# An antibody Fv against a Clostridiales ACT domain protein

A histidine flanked by lysines sat on a helix at the centre of this site, on an ACT domain-containing protein from Clostridiales bacterium. All structures and outcomes here came from computation, and no affinity was measured.

Target sequence: MNTILAIKVDGRTSNAVHVQEILTKFGCNIKARVGFHEASADHCAMDGIIILQLFGEEDIAKVMHKELDKLEGVSPKIIEF

Starting Fv: VH: EVQLVESGGGLVQPGGSLRLSCAASGFTFSNYKMHWVRQAPGKGLEWVGLIDPKSGSTIYDPKFQDRATISADNSKNTAYLQMNSLRAEDTAVYYCARQHKSRFDYWGQGTLVTVSS VL: DIQMTQSPSSLSASVGDRVTITCRASRDISFYLNWYQQKPGKAPKVLIYYEDVLEEGVPSRFSGSGSGTDYTLTISSLQPEDFATYYCLQVYSTPWTFGQGTKVEIK

Backbone model:
Amino acid sequence: MNTILAIKVDGRTSNAVHVQEILTKFGCNIKARVGFHEASADHCAMDGIIILQLFGEEDIAKVMHKELDKLEGVSPKIIEF
Amino acid sequence: EVQLVESGGGLVQPGGSLRLSCAASGFTFSNYKMHWVRQAPGKGLEWVGLIDPKSGSTIYDPKFQDRATISADNSKNTAYLQMNSLRAEDTAVYYCARQHKSRFDYWGQGTLVTVSS
Amino acid sequence: DIQMTQSPSSLSASVGDRVTITCRASRDISFYLNWYQQKPGKAPKVLIYYEDVLEEGVPSRFSGSGSGTDYTLTISSLQPEDFATYYCLQVYSTPWTFGQGTKVEIK
Repeated sequence: MNTILAIKVDGRTSNAVHVQEILTKFGCNIKARVGFHEASADHCAMDGIIILQLFGEEDIAKVMHKELDKLEGVSPKIIEF
Repeated sequence: EVQLVESGGGLVQPGGSLRLSCAASGFTFSNYKMHWVRQAPGKGLEWVGLIDPKSGSTIYDPKFQDRATISADNSKNTAYLQMNSLRAEDTAVYYCARQHKSRFDYWGQGTLVTVSS
Repeated sequence: DIQMTQSPSSLSASVGDRVTITCRASRDISFYLNWYQQKPGKAPKVLIYYEDVLEEGVPSRFSGSGSGTDYTLTISSLQPEDFATYYCLQVYSTPWTFGQGTKVEIK
């Protein structure tokens, strides 16, 4: 079942690069990505909101959430319909 | 050191009003959502609502929305809960709590509000 | 609103016992569940958040499990200082809602 994972990134955090690393790590589970930030989608200094449509096992979303939630200035949220 | 200190509790008659304060220190106040949670004597915890001090945005449990107003003064690092039309069932200890990520990592000591005729 | 049903309402156990407390949500809350401990006269403190993540400084005898609507707090070996009331809290959607609490008494 598809899951929506929203990620809010504080523009003052040094962790924007680590967000991109996590997204790359789980890239095969990302069906779609929409970002609202001041730079291109491949910019290391992420600012704003990223919305992901994920697919795969339910535990993938939980694992991504936990990895993102460890980062200061990064706020993941799973959205169930 | 993060600290939250509630004040403004006391004895109020039914139909009355109170304004509770939550003075915060040891952190950047505007970066954390602030919540109010109450506990009637011998009873469980009950969420009242929250404020995001950065935007001023508030969310309430619908059962309080007509009677409660949460506000913040960022220059004083203080959140407020105004309760109107108080009833006996509003007798409780009122806590403020700081939200970090998805949890309450710091709480104040609570302030007792007693509503009695 | 999401209702949280916590059980049991109270229990008595001996030091060293394994204790389990359960919390059931009225709908799927996707692991957005916290556990809080409250001792008499004190504010609550968080033990576990996001279903199974232990808050820093909390002893490892506390653990969380569950998914969907059903969640469990486990104390693997009850200690005298664990005498307290425990609350679950769903943080999936506002209004945030607590379970009614479980009082743990040491025999």

Numbering ran sequentially along each chain. Antibody residues are marked heavy or light, and unmarked residues belong to the target. Each mutant was made from the best design so far, the baseline, and compared with it.

## Light Y32M

Light Y32, in CDR-L1, lay against H65, K77 and I78 and hydrogen-bonded to H65 and the I78 backbone. Relative to the baseline, methionine made a poorer predicted binder. The Fv adopted another pose, with the methionine against V63. The lost ring and hydroxyl had probably helped fix its orientation.

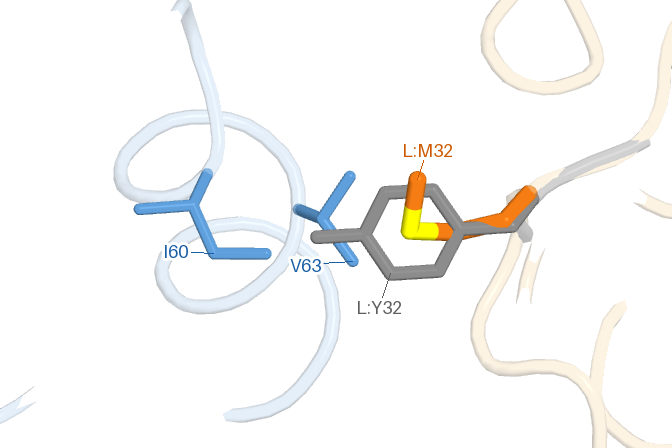
Light Y32M near I60 and V63, with the old binder laid onto the new pose (old side chain gray, new orange, target blue). Here and below, any dashes link polar atoms that lie close in one sampled model; only those that persist from model to model count as bonds in the text.

## Light S30I

Light S30, in CDR-L1, only grazed E80. Isoleucine was a non-event for predicted binding. It reached I78 and E80, but light D28 now sat near the like-charged E80, perhaps cancelling any benefit.

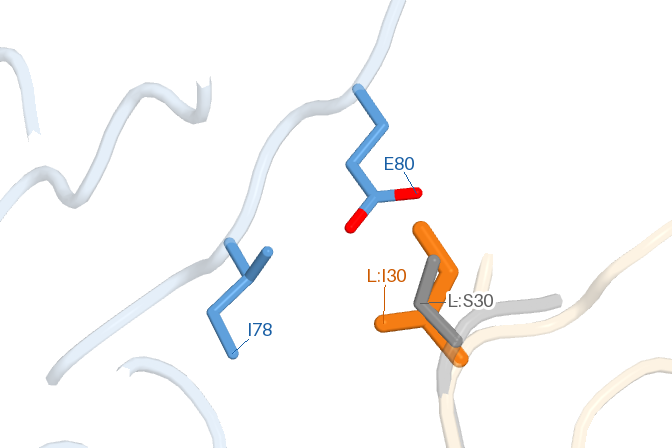
Light S30I with I78 and E80.

## Light Y50F

Light Y50, in CDR-L2, rested on K62, H65 and K66. Benchmarked against the baseline, the phenylalanine mutant ranked higher for predicted binding and was carried forward. The ring kept those contacts and added I78, suggesting that it fitted better without a hydroxyl.

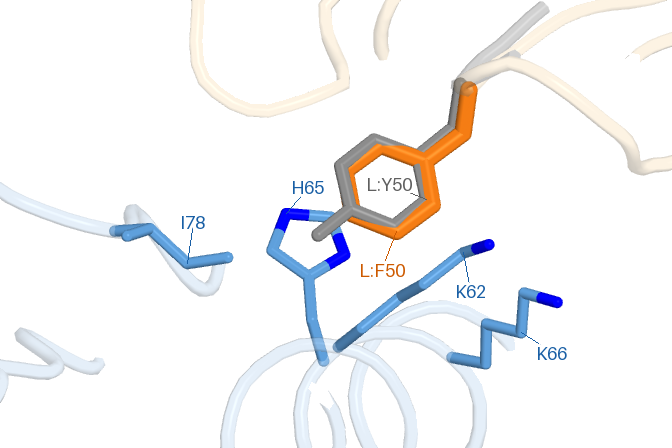
Light Y50F with K62, H65, K66 and I78.

## Light V53D

Light V53, in CDR-L2, leaned on K66. With aspartate there, the Fv was predicted to bind far less strongly. No reliable pose emerged, leaving no contacts to explain why an acid beside a lysine fared so badly.

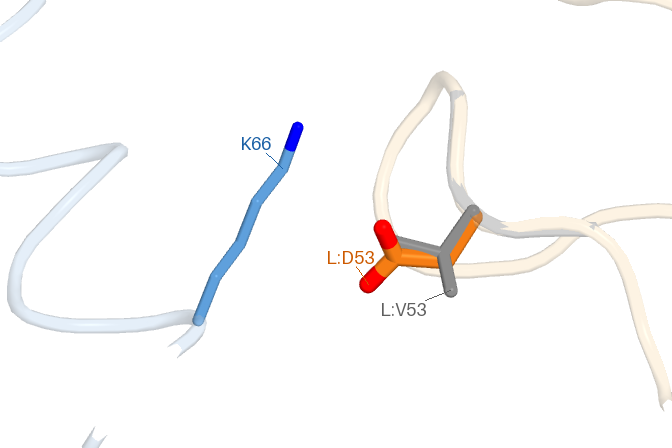
Light V53D with K66, the mutant laid onto the earlier design's pose.

## Heavy K101P

Heavy K101, in CDR-H3, touched D69 and hydrogen-bonded to the backbone of D69, L71 and V74. Faced with the proline mutant, the baseline remained the better predicted binder. Proline hardly reached D69 and could donate no hydrogen bonds, a loss that a new salt bridge between heavy K54 and D10 apparently did not repay.

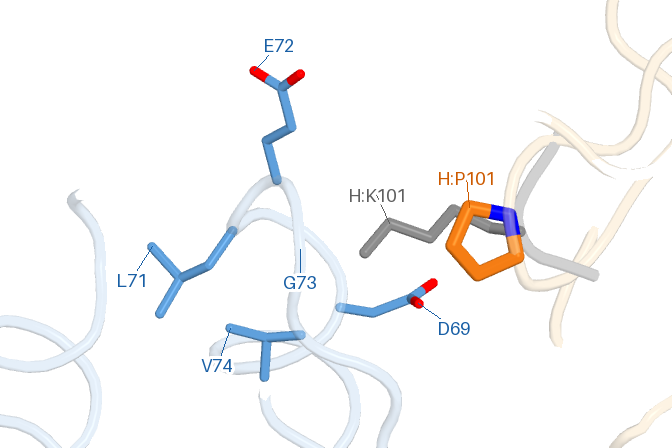
Heavy K101P with D69, L71, E72, G73 and V74.

## Light Y92S

Light Y92, in CDR-L3, made a backbone hydrogen bond to K77 in this baseline. Serine gave a roughly equivalent predicted binder. It only brushed K77, so neither that bond nor the large ring seemed essential.

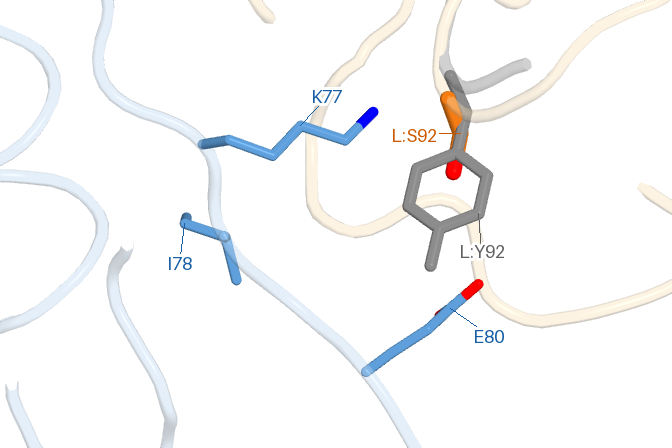
Light Y92S with K77, I78 and E80.

## Light Y32H

Light Y32 still lay against H65 and I78, hydrogen-bonding to both. Histidine was a large loss for predicted binding, and the model could not place the Fv with confidence. Although aromatic and polar, histidine was probably too short to bridge helix and strand as tyrosine did.

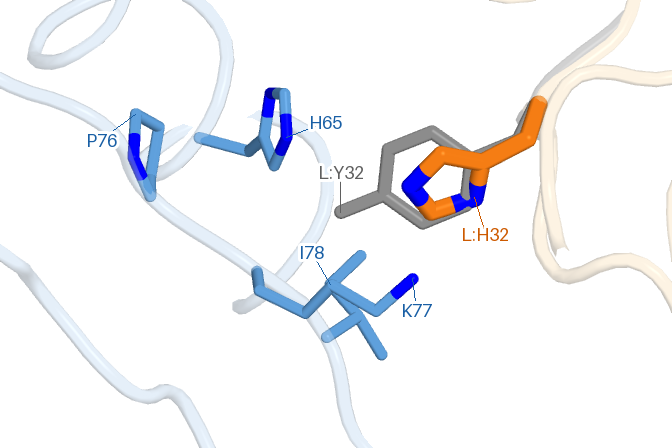
Light Y32H with H65, P76, K77 and I78, the mutant laid onto the earlier design's pose.

## Light E51D and light Y92N

Light E51, in CDR-L2, formed a salt bridge with K62, and light Y92 had its backbone bond to K77. The double mutant ranked higher for predicted binding and became the baseline. Light D51 kept the salt bridge and also nestled against K62, while light N92 kept the backbone bond. The shorter acid may have fitted more snugly, but neither mutation could be credited alone.

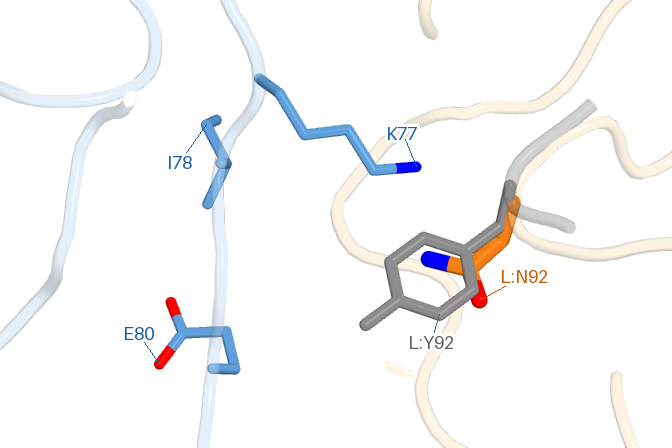
Light Y92N with K77, I78 and E80.

## Light F31I and light F50Y

Light F31, in CDR-L1, touched K62, and light F50 covered K62, H65, K66 and I78. With both mutations, the Fv was expected to bind far less strongly. Light I31 contacted K62, H65 and I78, while light Y50 left K62, K66 and I78, staying on H65 and hydrogen-bonding to D69. Light D51 also lost its close fit against K62. Together, the mutations apparently disrupted the grip on the lysines.

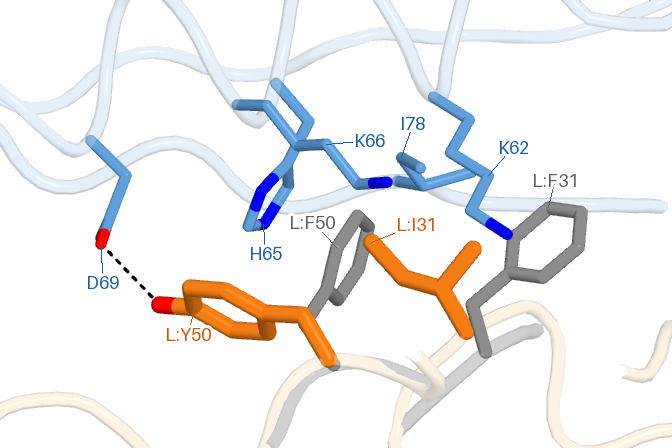
Light F50Y and light F31I with K62, H65, K66, D69 and I78.

## Light D28G

Light D28, in CDR-L1, had no lasting contact with the target. The glycine mutant outperformed the baseline in the predictions and replaced it. Glycine made no steady contact either, but light S30 gained a hydrogen bond to E80. Removing a negative charge, or loosening the loop, may have let the serine approach that glutamate.

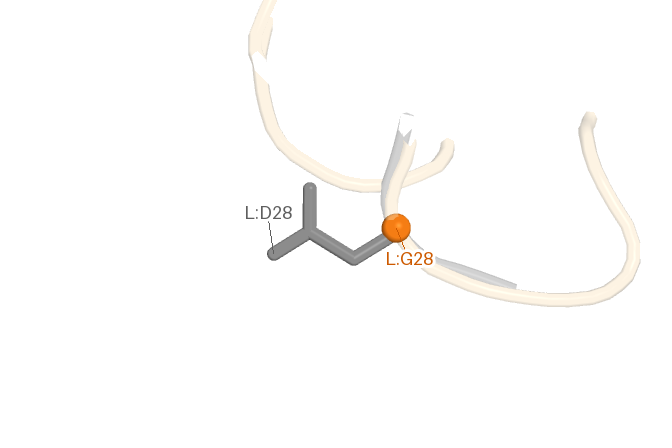
Light D28G, with no target residue close enough to draw.

## Light D51S

Light D51 lay against K62 and formed a salt bridge with it. Relative to the baseline, serine left predicted binding about the same. It made only glancing contact with K62, so the bridge seemed dispensable, perhaps because light D52 also paired with that lysine.

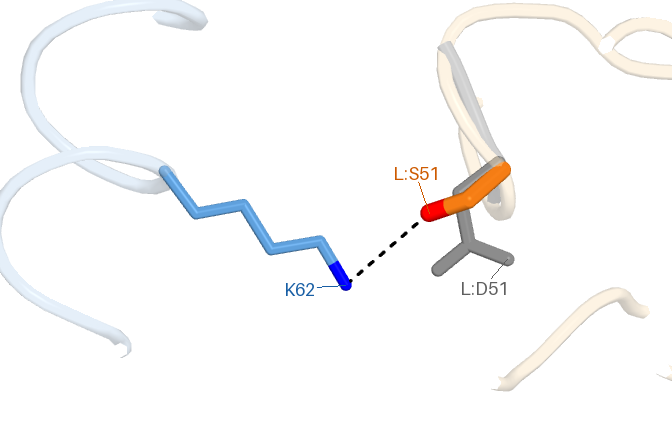
Light D51S with K62.

## Heavy K101E

Heavy K101 now had a salt bridge with D69 as well as its bonds to the target backbone. Glutamate was a loss for predicted binding. It still touched D69, but set like charges together and lost the hydrogen bonds. As with proline, the likely problem was the missing positively charged donor.

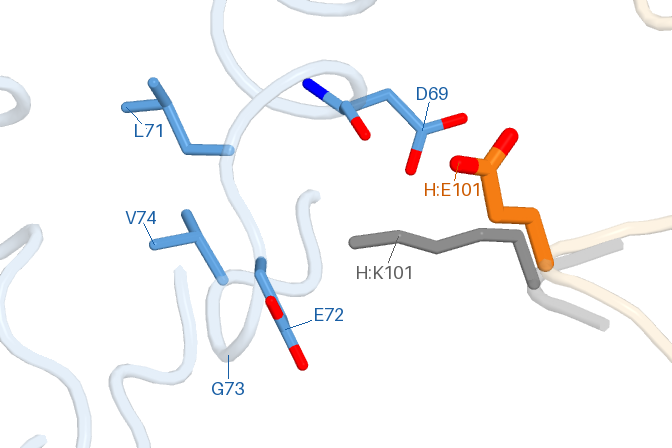
Heavy K101E with D69, L71, E72, G73 and V74.

## Light F50Y

Light F50 contacted K62, H65, K66 and I78. Restoring tyrosine alone ranked lower for predicted binding. The I78 contact disappeared, again suggesting that the hydroxyl kept the ring from its best fit.

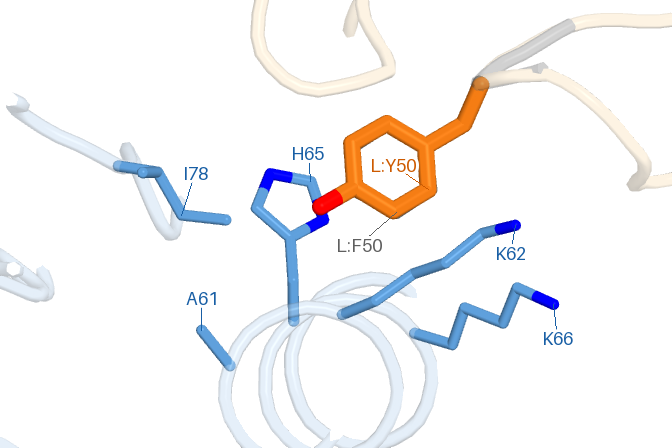
Light F50Y with A61, K62, H65, K66 and I78.

## Light F31D

Light F31 rested against K62. With aspartate there, the Fv was predicted to bind less strongly. The acid touched K62 but formed no salt bridge, and probably covered the lysine's hydrocarbon stem less well than the ring had.

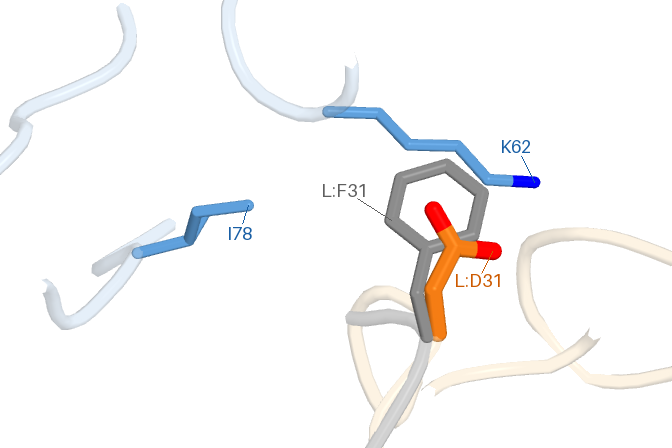
Light F31D with K62 and I78.

## Heavy K54D and light F50Y

Heavy K54, in CDR-H2, sat near the like-charged R12, while light F50 spanned the helix and I78. Against this double mutant, the baseline stayed the better predicted binder. Heavy D54 found no stable partner, and light Y50 again lost I78. The tyrosine had been detrimental alone and could account for the result, leaving the effect of heavy K54D unresolved.

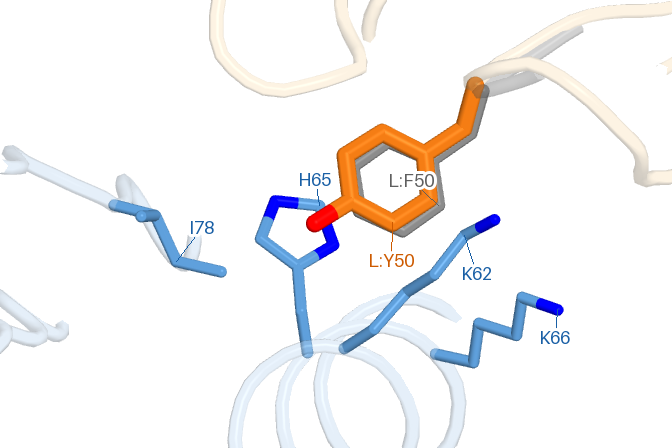
Light F50Y with K62, H65, K66 and I78.

## Light V53D

Light V53 still leaned on K66, in a baseline that now also carried light G28, D51 and N92. Aspartate made an approximately equivalent predicted binder. It kept the contact and added a salt bridge with K66, to no evident benefit. Its much poorer earlier showing suggested that tolerance depended on the surrounding sequence.

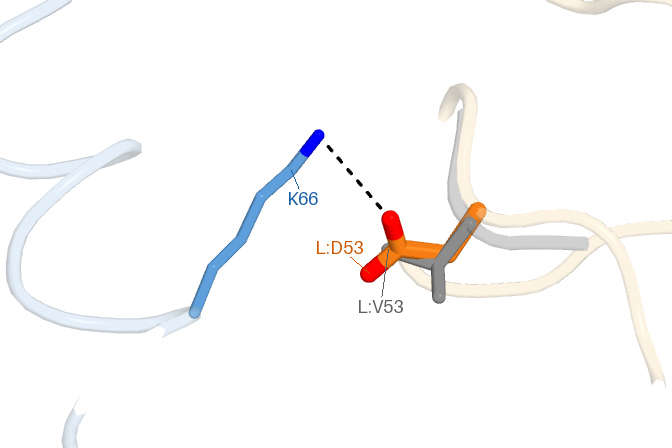
Light V53D with K66.

## The final design

The best design carried light D28G, Y50F, E51D and Y92N, with the heavy chain unchanged. It ranked far above the start for predicted binding, and its interface was modelled with confidence.

Final Fv: VH: EVQLVESGGGLVQPGGSLRLSCAASGFTFSNYKMHWVRQAPGKGLEWVGLIDPKSGSTIYDPKFQDRATISADNSKNTAYLQMNSLRAEDTAVYYCARQHKSRFDYWGQGTLVTVSS VL: DIQMTQSPSSLSASVGDRVTITCRASRGISFYLNWYQQKPGKAPKVLIYFDDVLEEGVPSRFSGSGSGTDYTLTISSLQPEDFATYYCLQVNSTPWTFGQGTKVEIK

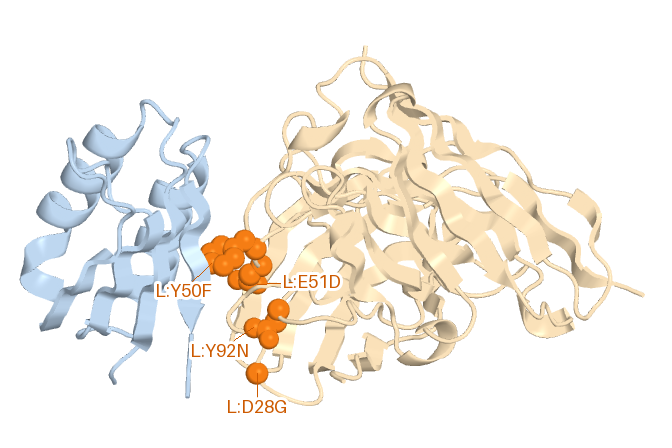
The final complex, with the target pale blue, the binder pale orange and the side chains that differ from the start as orange spheres.

## What the target wanted

The predictions favored aromatic rings against the helix and neighbouring strand: tyrosine at light 32 to bond with H65 and the I78 backbone, phenylalanine at light 50 to span K62, H65, K66 and I78, and phenylalanine at light 31 against K62. They also favored lysine at heavy 101, pairing with D69 and donating hydrogen bonds to the nearby backbone.

At the edge, glycine was preferred to aspartate at light 28, with light S30 bonding to E80. Light D52 bridged K62 and K66 but was never varied. Light 30, 51 and 92 tolerated substitution.

The predictions argued against methionine or histidine at light 32, a hydroxyl on the light 50 ring, and proline or glutamate at heavy 101. Extra acids facing the lysines did not help either: aspartate lowered predicted binding at light 31 and was at best neutral at light 53.